# Side-chain edits in a minibinder against an HdeA/HdeB family protein

The binder covers a mostly helical surface on its target, an HdeA/HdeB family protein. At the centre lie a valine, a methionine, a tyrosine and two glycines, forming a largely nonpolar patch bordered by lysines, an asparagine and a pair of aspartates.

Target sequence: MKRCSKLLISATALLLAGSTGFAADIIEGPVADYCRTVGTSNLVLTDNTVDLTKQVVKLMDESVAVANSPEWIHSSRPVFVWASEAKVACGMAYGYLKTNYKDEDTLNKCECFHDRMVEYMN

Starting binder, 64 residues: MTAKELAKKQMEDDARDMIRKSGGRITKEDMRDFLNGFENVYEDDLTDDEFDAIIEEIVETMLG

Co-folded model of the target and the binder:
């Protein structure tokens, strides 16, 4: 059922007042680890720093936009979860680039999580 | 946990990652530059002033 009834589970959500409907803290390890051992990304293979930075910012901004979109936040597809991971990984990669450091780990995760986000959008 | 509290916690975790990867040898300015990479990541959760305040708090508490 994709509609989520629009009632947004609102009556049910009231009963969740103590915790959050976003118990993401509990599932932190599994999702975060999915992209831990991926191979070398195209981002890592990009030698031109200006081009690399543009690509990272593009992925970061796309991931932020998806993570903030009500249609994906309320979707039964796990797009929100992947977008949330992608925006953080890409943000870290961009932060490292601002310090003139090409951090391969966060670049690989940025691309990997963004690819997962796109896959589930389709 | 509020979206603001979650964003701050995540930025703190990221700052710890940066310190660990640098071997503990970073300046306050390096940390500011790093954390400013999140400028747009939490734009719907944090005001600019809240974002800047979190950065300065992290810089002072972790590198002060």
């Amino acid at each position: 059922m994709k509609r989520c009834s629009k009632l947004l589970i609102s009556a049910t959500a009231l009963l969740l007042a103590g915790s959050t409907g976003f118990a993401a803290d509990i599932i932190e390890g599994p999702v975060a680890d999915y992209c831990r051992t991926v191979g070398t990304s195209n981002l890592v293979l990009t030698d031109n720093t200006v081009d690399l930075t543009k690509q990272v910012v593009k992925l970061m901004d796309e991931s932020v936009a998806v993570a903030n979109s009500p249609e994906w936040i309320h979707s039964s597809r796990p797009v929100f979860v992947w977008a949330s991971e992608a925006k953080v990984a890409c943000g870290m990669a961009y932060g490292y680039l601002k310090t003139n450091y090409k951090d391969e780990d966060t670049l690989n995760k940025c691309e990997c999580f963004h690819d997962r986000m796109v896959e589930y959008m389709n | 946990m509020t979206a603001k509290e979650l964003a701050k916690k995540q930025m703190e975790d990221d700052a710890r990652d940066m310190i660990r990867k640098s071997g503990g040898r970073i300046t306050k300015e390096d940390m500011r530059d790093f954390l400013n990479g999140f400028e747009n990541v939490y734009e719907d959760d944090l005001t600019d002033d809240e974002f800047d305040a979190i950065i300065e708090e992290i810089v002072e508490t972790m590198l002060g």

The binder's first helix runs past target V88, M92 and Y96 toward D103 and D105. Its second helix crosses target G95 and G91 and reaches M60, K87 and N68.

All structures here are computational predictions, and every outcome comes from scoring the modelled interface, with nothing measured. Each mutant is made from and compared with the reference, the best design so far, which is initially the starting binder.

## 1. D to S at position 44

Binder D44, in helix 2, rests against target N68 and forms a hydrogen bond with it. The serine mutant is far inferior by the score. No reliable binding arrangement emerges, possibly because serine is too short to maintain the link to N68.

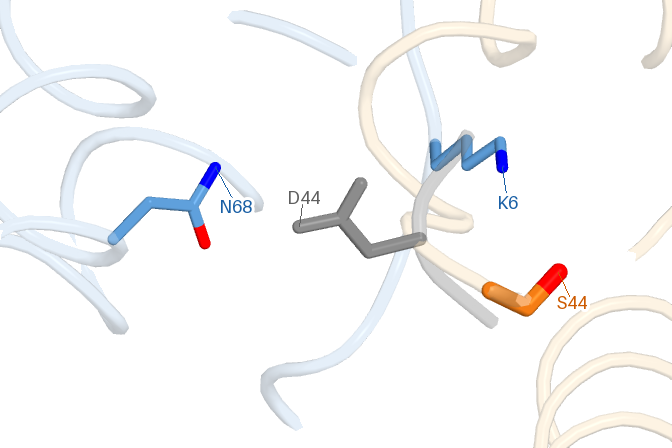
D to S at position 44, with the old side chain gray, the new one orange, and target K6 and N68 blue. Dashes in these pictures mark polar contacts in a single prediction; the discussion ignores those that don't recur across predictions.

## 2. G to K at position 37

Binder G37, in helix 2, grazes target M60, G91, Y94, G95 and K98. Lysine here is expected to reduce affinity sharply. The complex cannot be modelled with confidence, and a likely cause is that a long side chain finds no room where the binder and target helices meet.

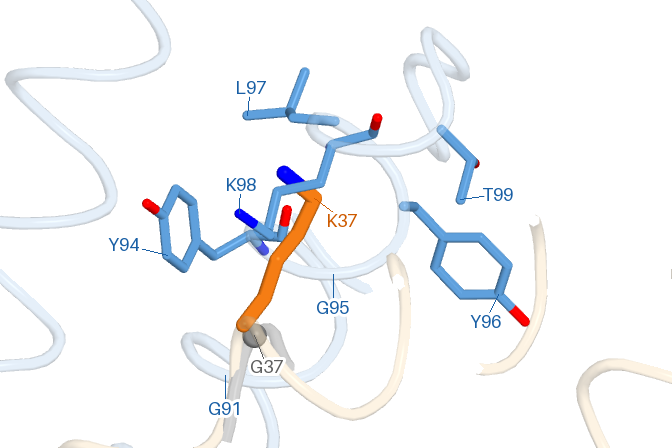
G to K at position 37, laid onto the reference pose beside target G91, Y94, G95 and K98.

## 3. Q to F at position 10

In helix 1, binder Q10 lies against target V88. The phenylalanine mutant is expected to be a much weaker binder. Its placement is uncertain, so there are no contacts to explain the result, although a rigid ring may fit poorly where flexible glutamine can adjust.

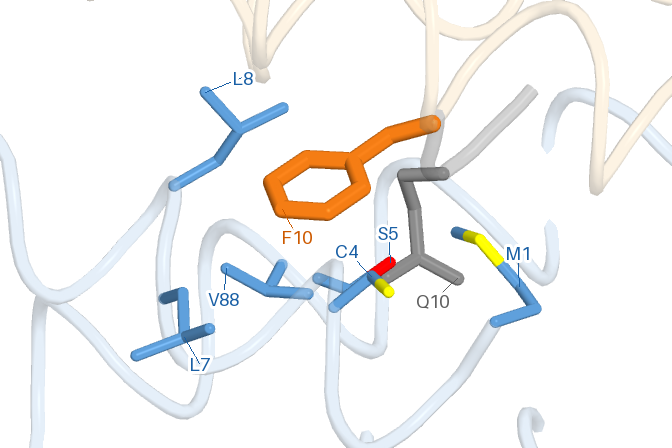
Q to F at position 10, shown with target V88 and N-terminal residues including L7 and L8.

## 4. F to M at position 38

Binder F38, in helix 2, sits against target G91 and M92. With methionine the design is superior by the score and becomes the reference.

Binder M38 keeps both contacts and adds target V88, suggesting that a flexible hydrophobic chain follows this surface better than a ring. Elsewhere, binder D17 gains a backbone hydrogen bond with target Y96, while also coming close to the like charges of target D103 and D105.

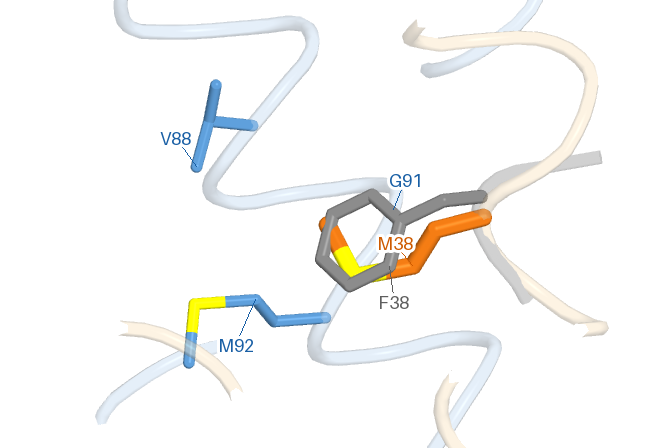
F to M at position 38, with target V88, G91 and M92.

## 5. F to I at position 34

The ring of binder F34, in helix 2, contacts target M92, G95 and Y96. Isoleucine is expected to reduce affinity, and the edit is not kept.

Binder I34 retains target G95 and Y96 but loses M92, and the pose shifts. Binder M18 picks up target M92, whereas binder D17 loses both that contact and its hydrogen bonds with target Y96. The smaller, branched side chain probably underfills the space, letting the binder settle differently.

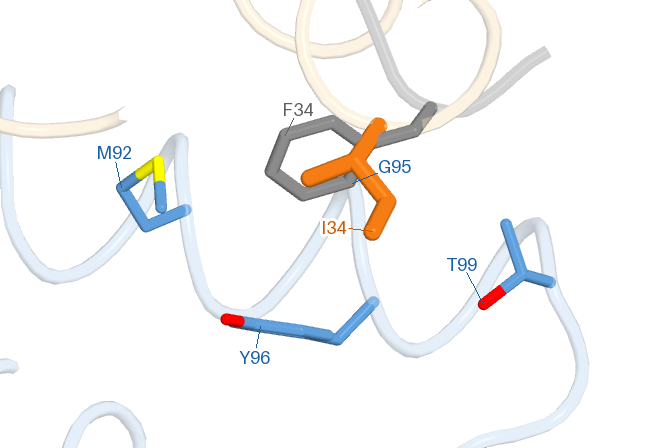
F to I at position 34, with target M92, G95, Y96 and T99.

## 6. G to I at position 37

In the current reference, binder G37 makes marginal contact with target M60, Y94, G95 and K98. By the score, the isoleucine mutant is far inferior. It yields no dependable pose. A hydrophobic side chain thus fares as poorly as the charged lysine, which points to lack of space as the shared problem.

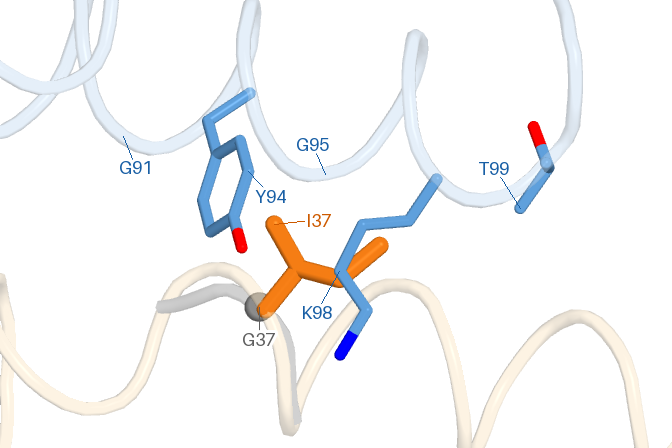
G to I at position 37, overlaid on the reference pose near target G91, Y94, G95 and K98.

## 7. D to F at position 30

Binder D30, early in helix 2, only brushes target T99. A much weaker binder is expected from this edit.

Binder F30 does settle against target T99, and binder D45 gains a salt bridge with target K87, but binder D17 loses its backbone hydrogen bond with target Y96. These changes do not readily explain so large a decline. The aspartate may help stabilize the start of its own helix.

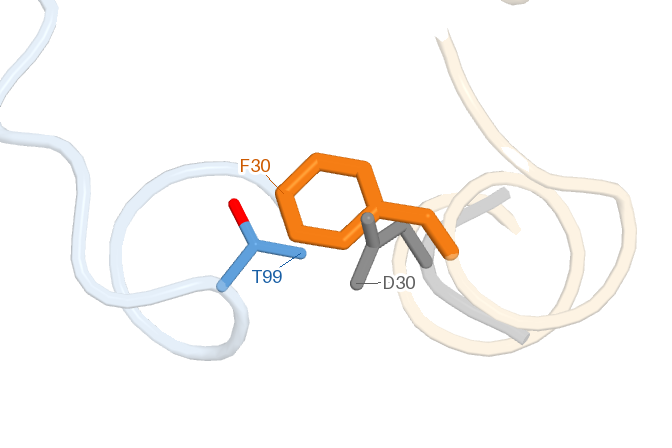
D to F at position 30, next to target T99.

## 8. F to Y at position 34

This edit adds a hydroxyl to binder F34, whose ring lies against target M92, G95 and Y96. The mutant is far inferior to the reference by the score. It cannot be placed reliably on the target, perhaps because the site has neither room nor a hydrogen-bond partner for the added group.

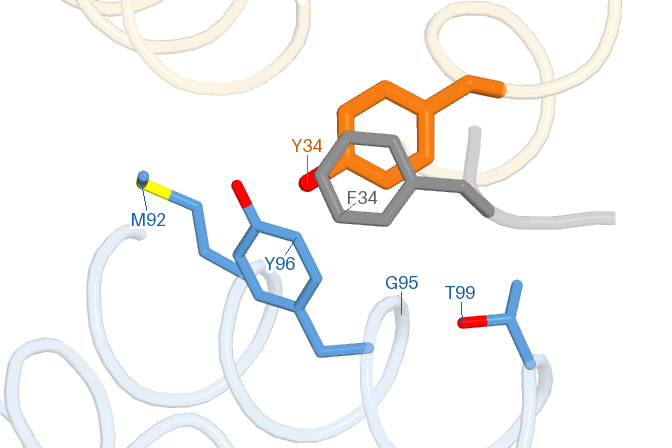
F to Y at position 34, with target M92, G95, Y96 and T99.

## 9. D to W at position 17

Binder D17, in helix 1, touches target M92, hydrogen-bonds with Y96 and sits near the acidic D103 and D105. Tryptophan is expected to reduce affinity greatly. The prediction gives no trustworthy arrangement. Added bulk and the loss of aspartate's hydrogen bonding plausibly outweigh any relief from charge repulsion.

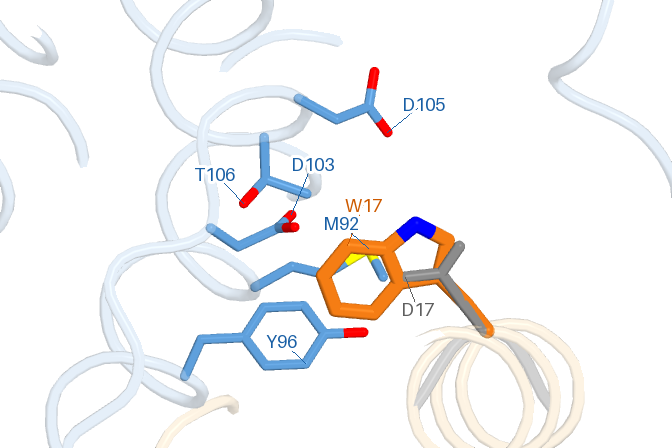
D to W at position 17, laid onto the reference pose with target M92, Y96, D103 and D105.

## 10. D to R at position 17

Arginine reverses the charge of binder D17, which contacts target M92 and Y96 close to D103 and D105. This mutant is expected to be a far weaker binder.

Binder R17 still touches target M92 but forms no salt bridge with either aspartate. The pose shifts, and the hydrogen bonds from binder positions 17 and 18 to target Y96 disappear. Together with the tryptophan result, this suggests that a compact partner for Y96 matters more than matching the nearby charge.

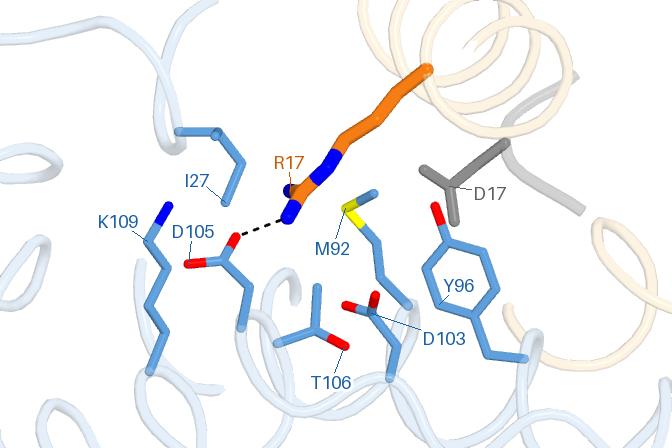
D to R at position 17, with target M92, Y96, D103 and D105.

## 11. D to I at position 33

In helix 2, binder D33 barely reaches target K98 and T99. Isoleucine is expected to enhance affinity, and it joins M38 in the new reference. Binder I33 now fits against both target residues, probably because its nonpolar surface suits the hydrocarbon stem of the lysine and the methyl group of the threonine.

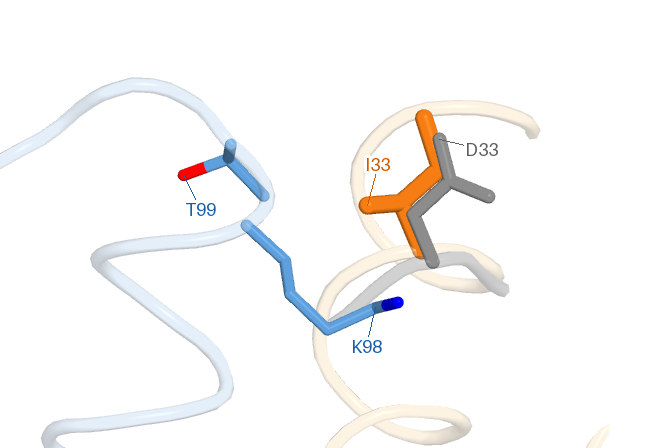
D to I at position 33, beside target K98 and T99.

## 12. Y to Q at position 42

Binder Y42, in helix 2, has only glancing contact with target V88. Glutamine leaves the design far inferior by the score, with no well-defined pose. So slight a contact does not explain the loss, and the ring may instead support the binder's own fold.

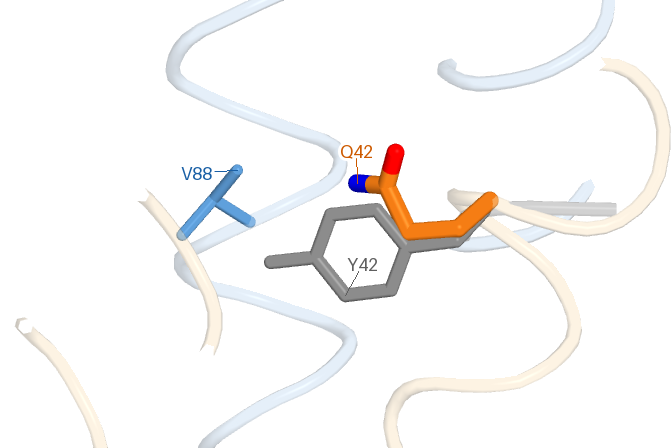
Y to Q at position 42, overlaid on the reference pose near target V88.

## 13. D to T at position 30

Threonine replaces binder D30, which lies just within reach of target T99. A large reduction in affinity is expected.

The binder adopts a different pose, with its T30 against target I26 and M92. Both a large and a small neutral replacement fare badly, consistent with a structural role for the aspartate that its interface contacts do not reveal.

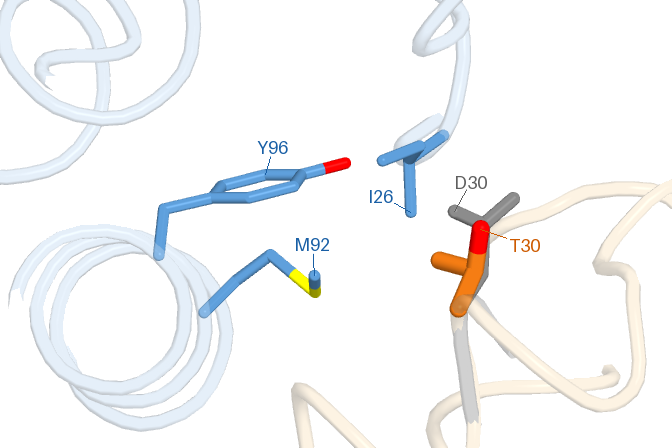
D to T at position 30, with the reference binder laid onto the new pose near target I26, M92 and Y96.

## 14. D to E at position 45

Binder D45, in helix 2, lightly touches target K87. The glutamate mutant is about equal by the score, so the reference stands.

Binder E45 forms a salt bridge with target K87, binder V41 gains a backbone hydrogen bond with the same lysine, and binder E43 meets target V64. These additions bring no clear benefit, perhaps because polar contacts at the rim compete with water.

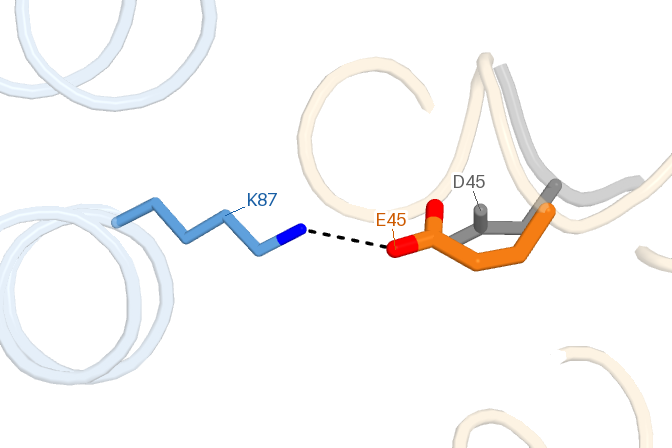
D to E at position 45, with target K87.

## 15. M to Q at position 18

In helix 1, binder M18 leans on target Y96 and shares a backbone hydrogen bond with it. With glutamine, the design is expected to be a much weaker binder. It takes a different pose, in which binder Q18 merely skims target V88. As the two side chains are similar in size, the loss of nonpolar character is the likelier cause.

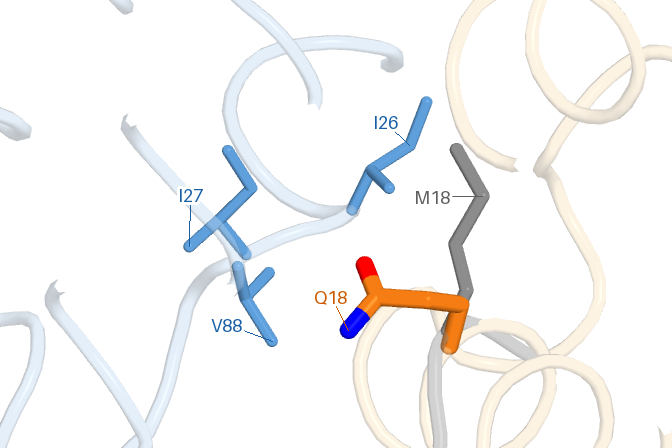
M to Q at position 18, with the reference binder laid onto the new pose near target I26, I27 and V88.

## 16. D to A at position 14

Binder D14, in helix 1, lies against target M92. The alanine mutant is superior by the score and takes over as the reference.

Binder A14 keeps that contact, and binder E43 gains one with target V64. Binder Q10 and M38 move off target V88, and binder K21 loses its close packing with target D105 while keeping the salt bridge. Alanine probably helps by removing a charge from beside a hydrophobic side chain and by favoring the helix.

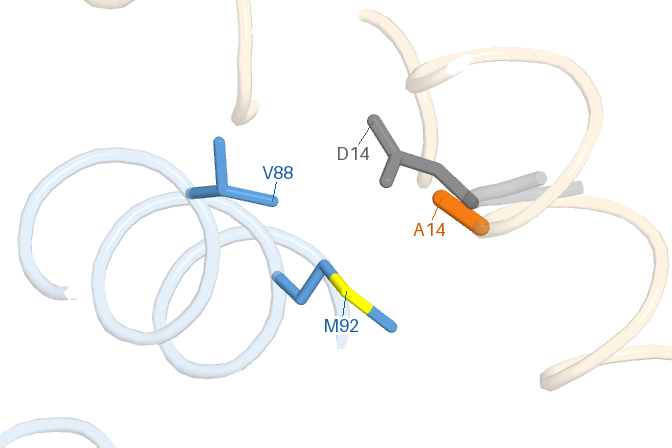
D to A at position 14, with target V88 and M92.

## 17. F to E at position 34

Glutamate replaces binder F34, which covers target M92, G95 and Y96. The edit is expected to reduce affinity severely and is not kept. No credible complex is predicted, likely because a charge now occupies a nonpolar site. With isoleucine and tyrosine also inferior, the position appears to select for both shape and hydrophobicity.

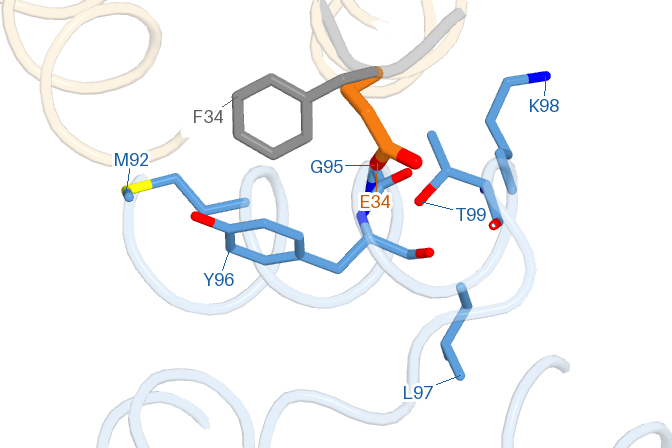
F to E at position 34, laid onto the reference pose with target M92, G95, Y96 and T99.

## The best design and what the predictions favor

The best design carries F to M at position 38, D to I at position 33 and D to A at position 14. It is far superior to the starting binder by the score, and its interface is predicted with confidence.

Final sequence: MTAKELAKKQMEDAARDMIRKSGGRITKEDMRIFLNGMENVYEDDLTDDEFDAIIEEIVETMLG

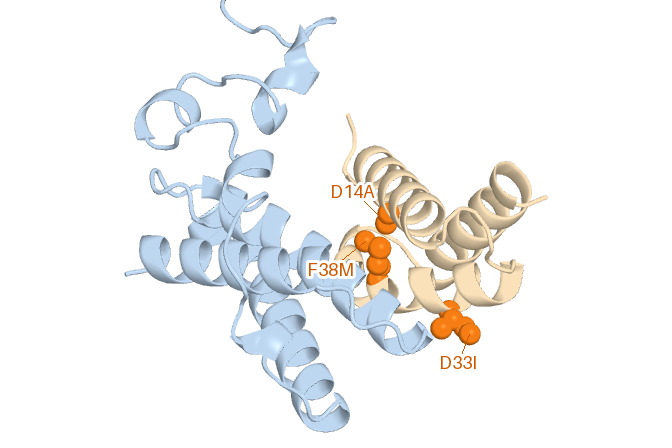
The final complex, with the target pale blue, the binder pale orange and the side chains that differ from the start as orange spheres.

The predictions favor a closely fitted nonpolar centre over target G91, M92, G95 and Y96. On the binder, this means phenylalanine at position 34, flexible methionines at 18 and 38, a small uncharged residue at 14, and glycine at 37, where space appears tight. Isoleucine at 33 extends the packing to target K98 and T99.

Polar contacts surround this centre in the best model. Binder D17 and D44 hydrogen-bond with target Y96 and N68, respectively, and binder K21 pairs with target D103 and D105. Binder D45 forms a salt bridge with target K87, and glutamate does about as well at that position.

The predictions disfavor bulky side chains at binder positions 17 and 37, polar replacements at 18 and 34, serine at 44 and phenylalanine at 10. They also favor retaining binder D30 and Y42, which make little contact with the target yet are costly to replace in every mutant tried.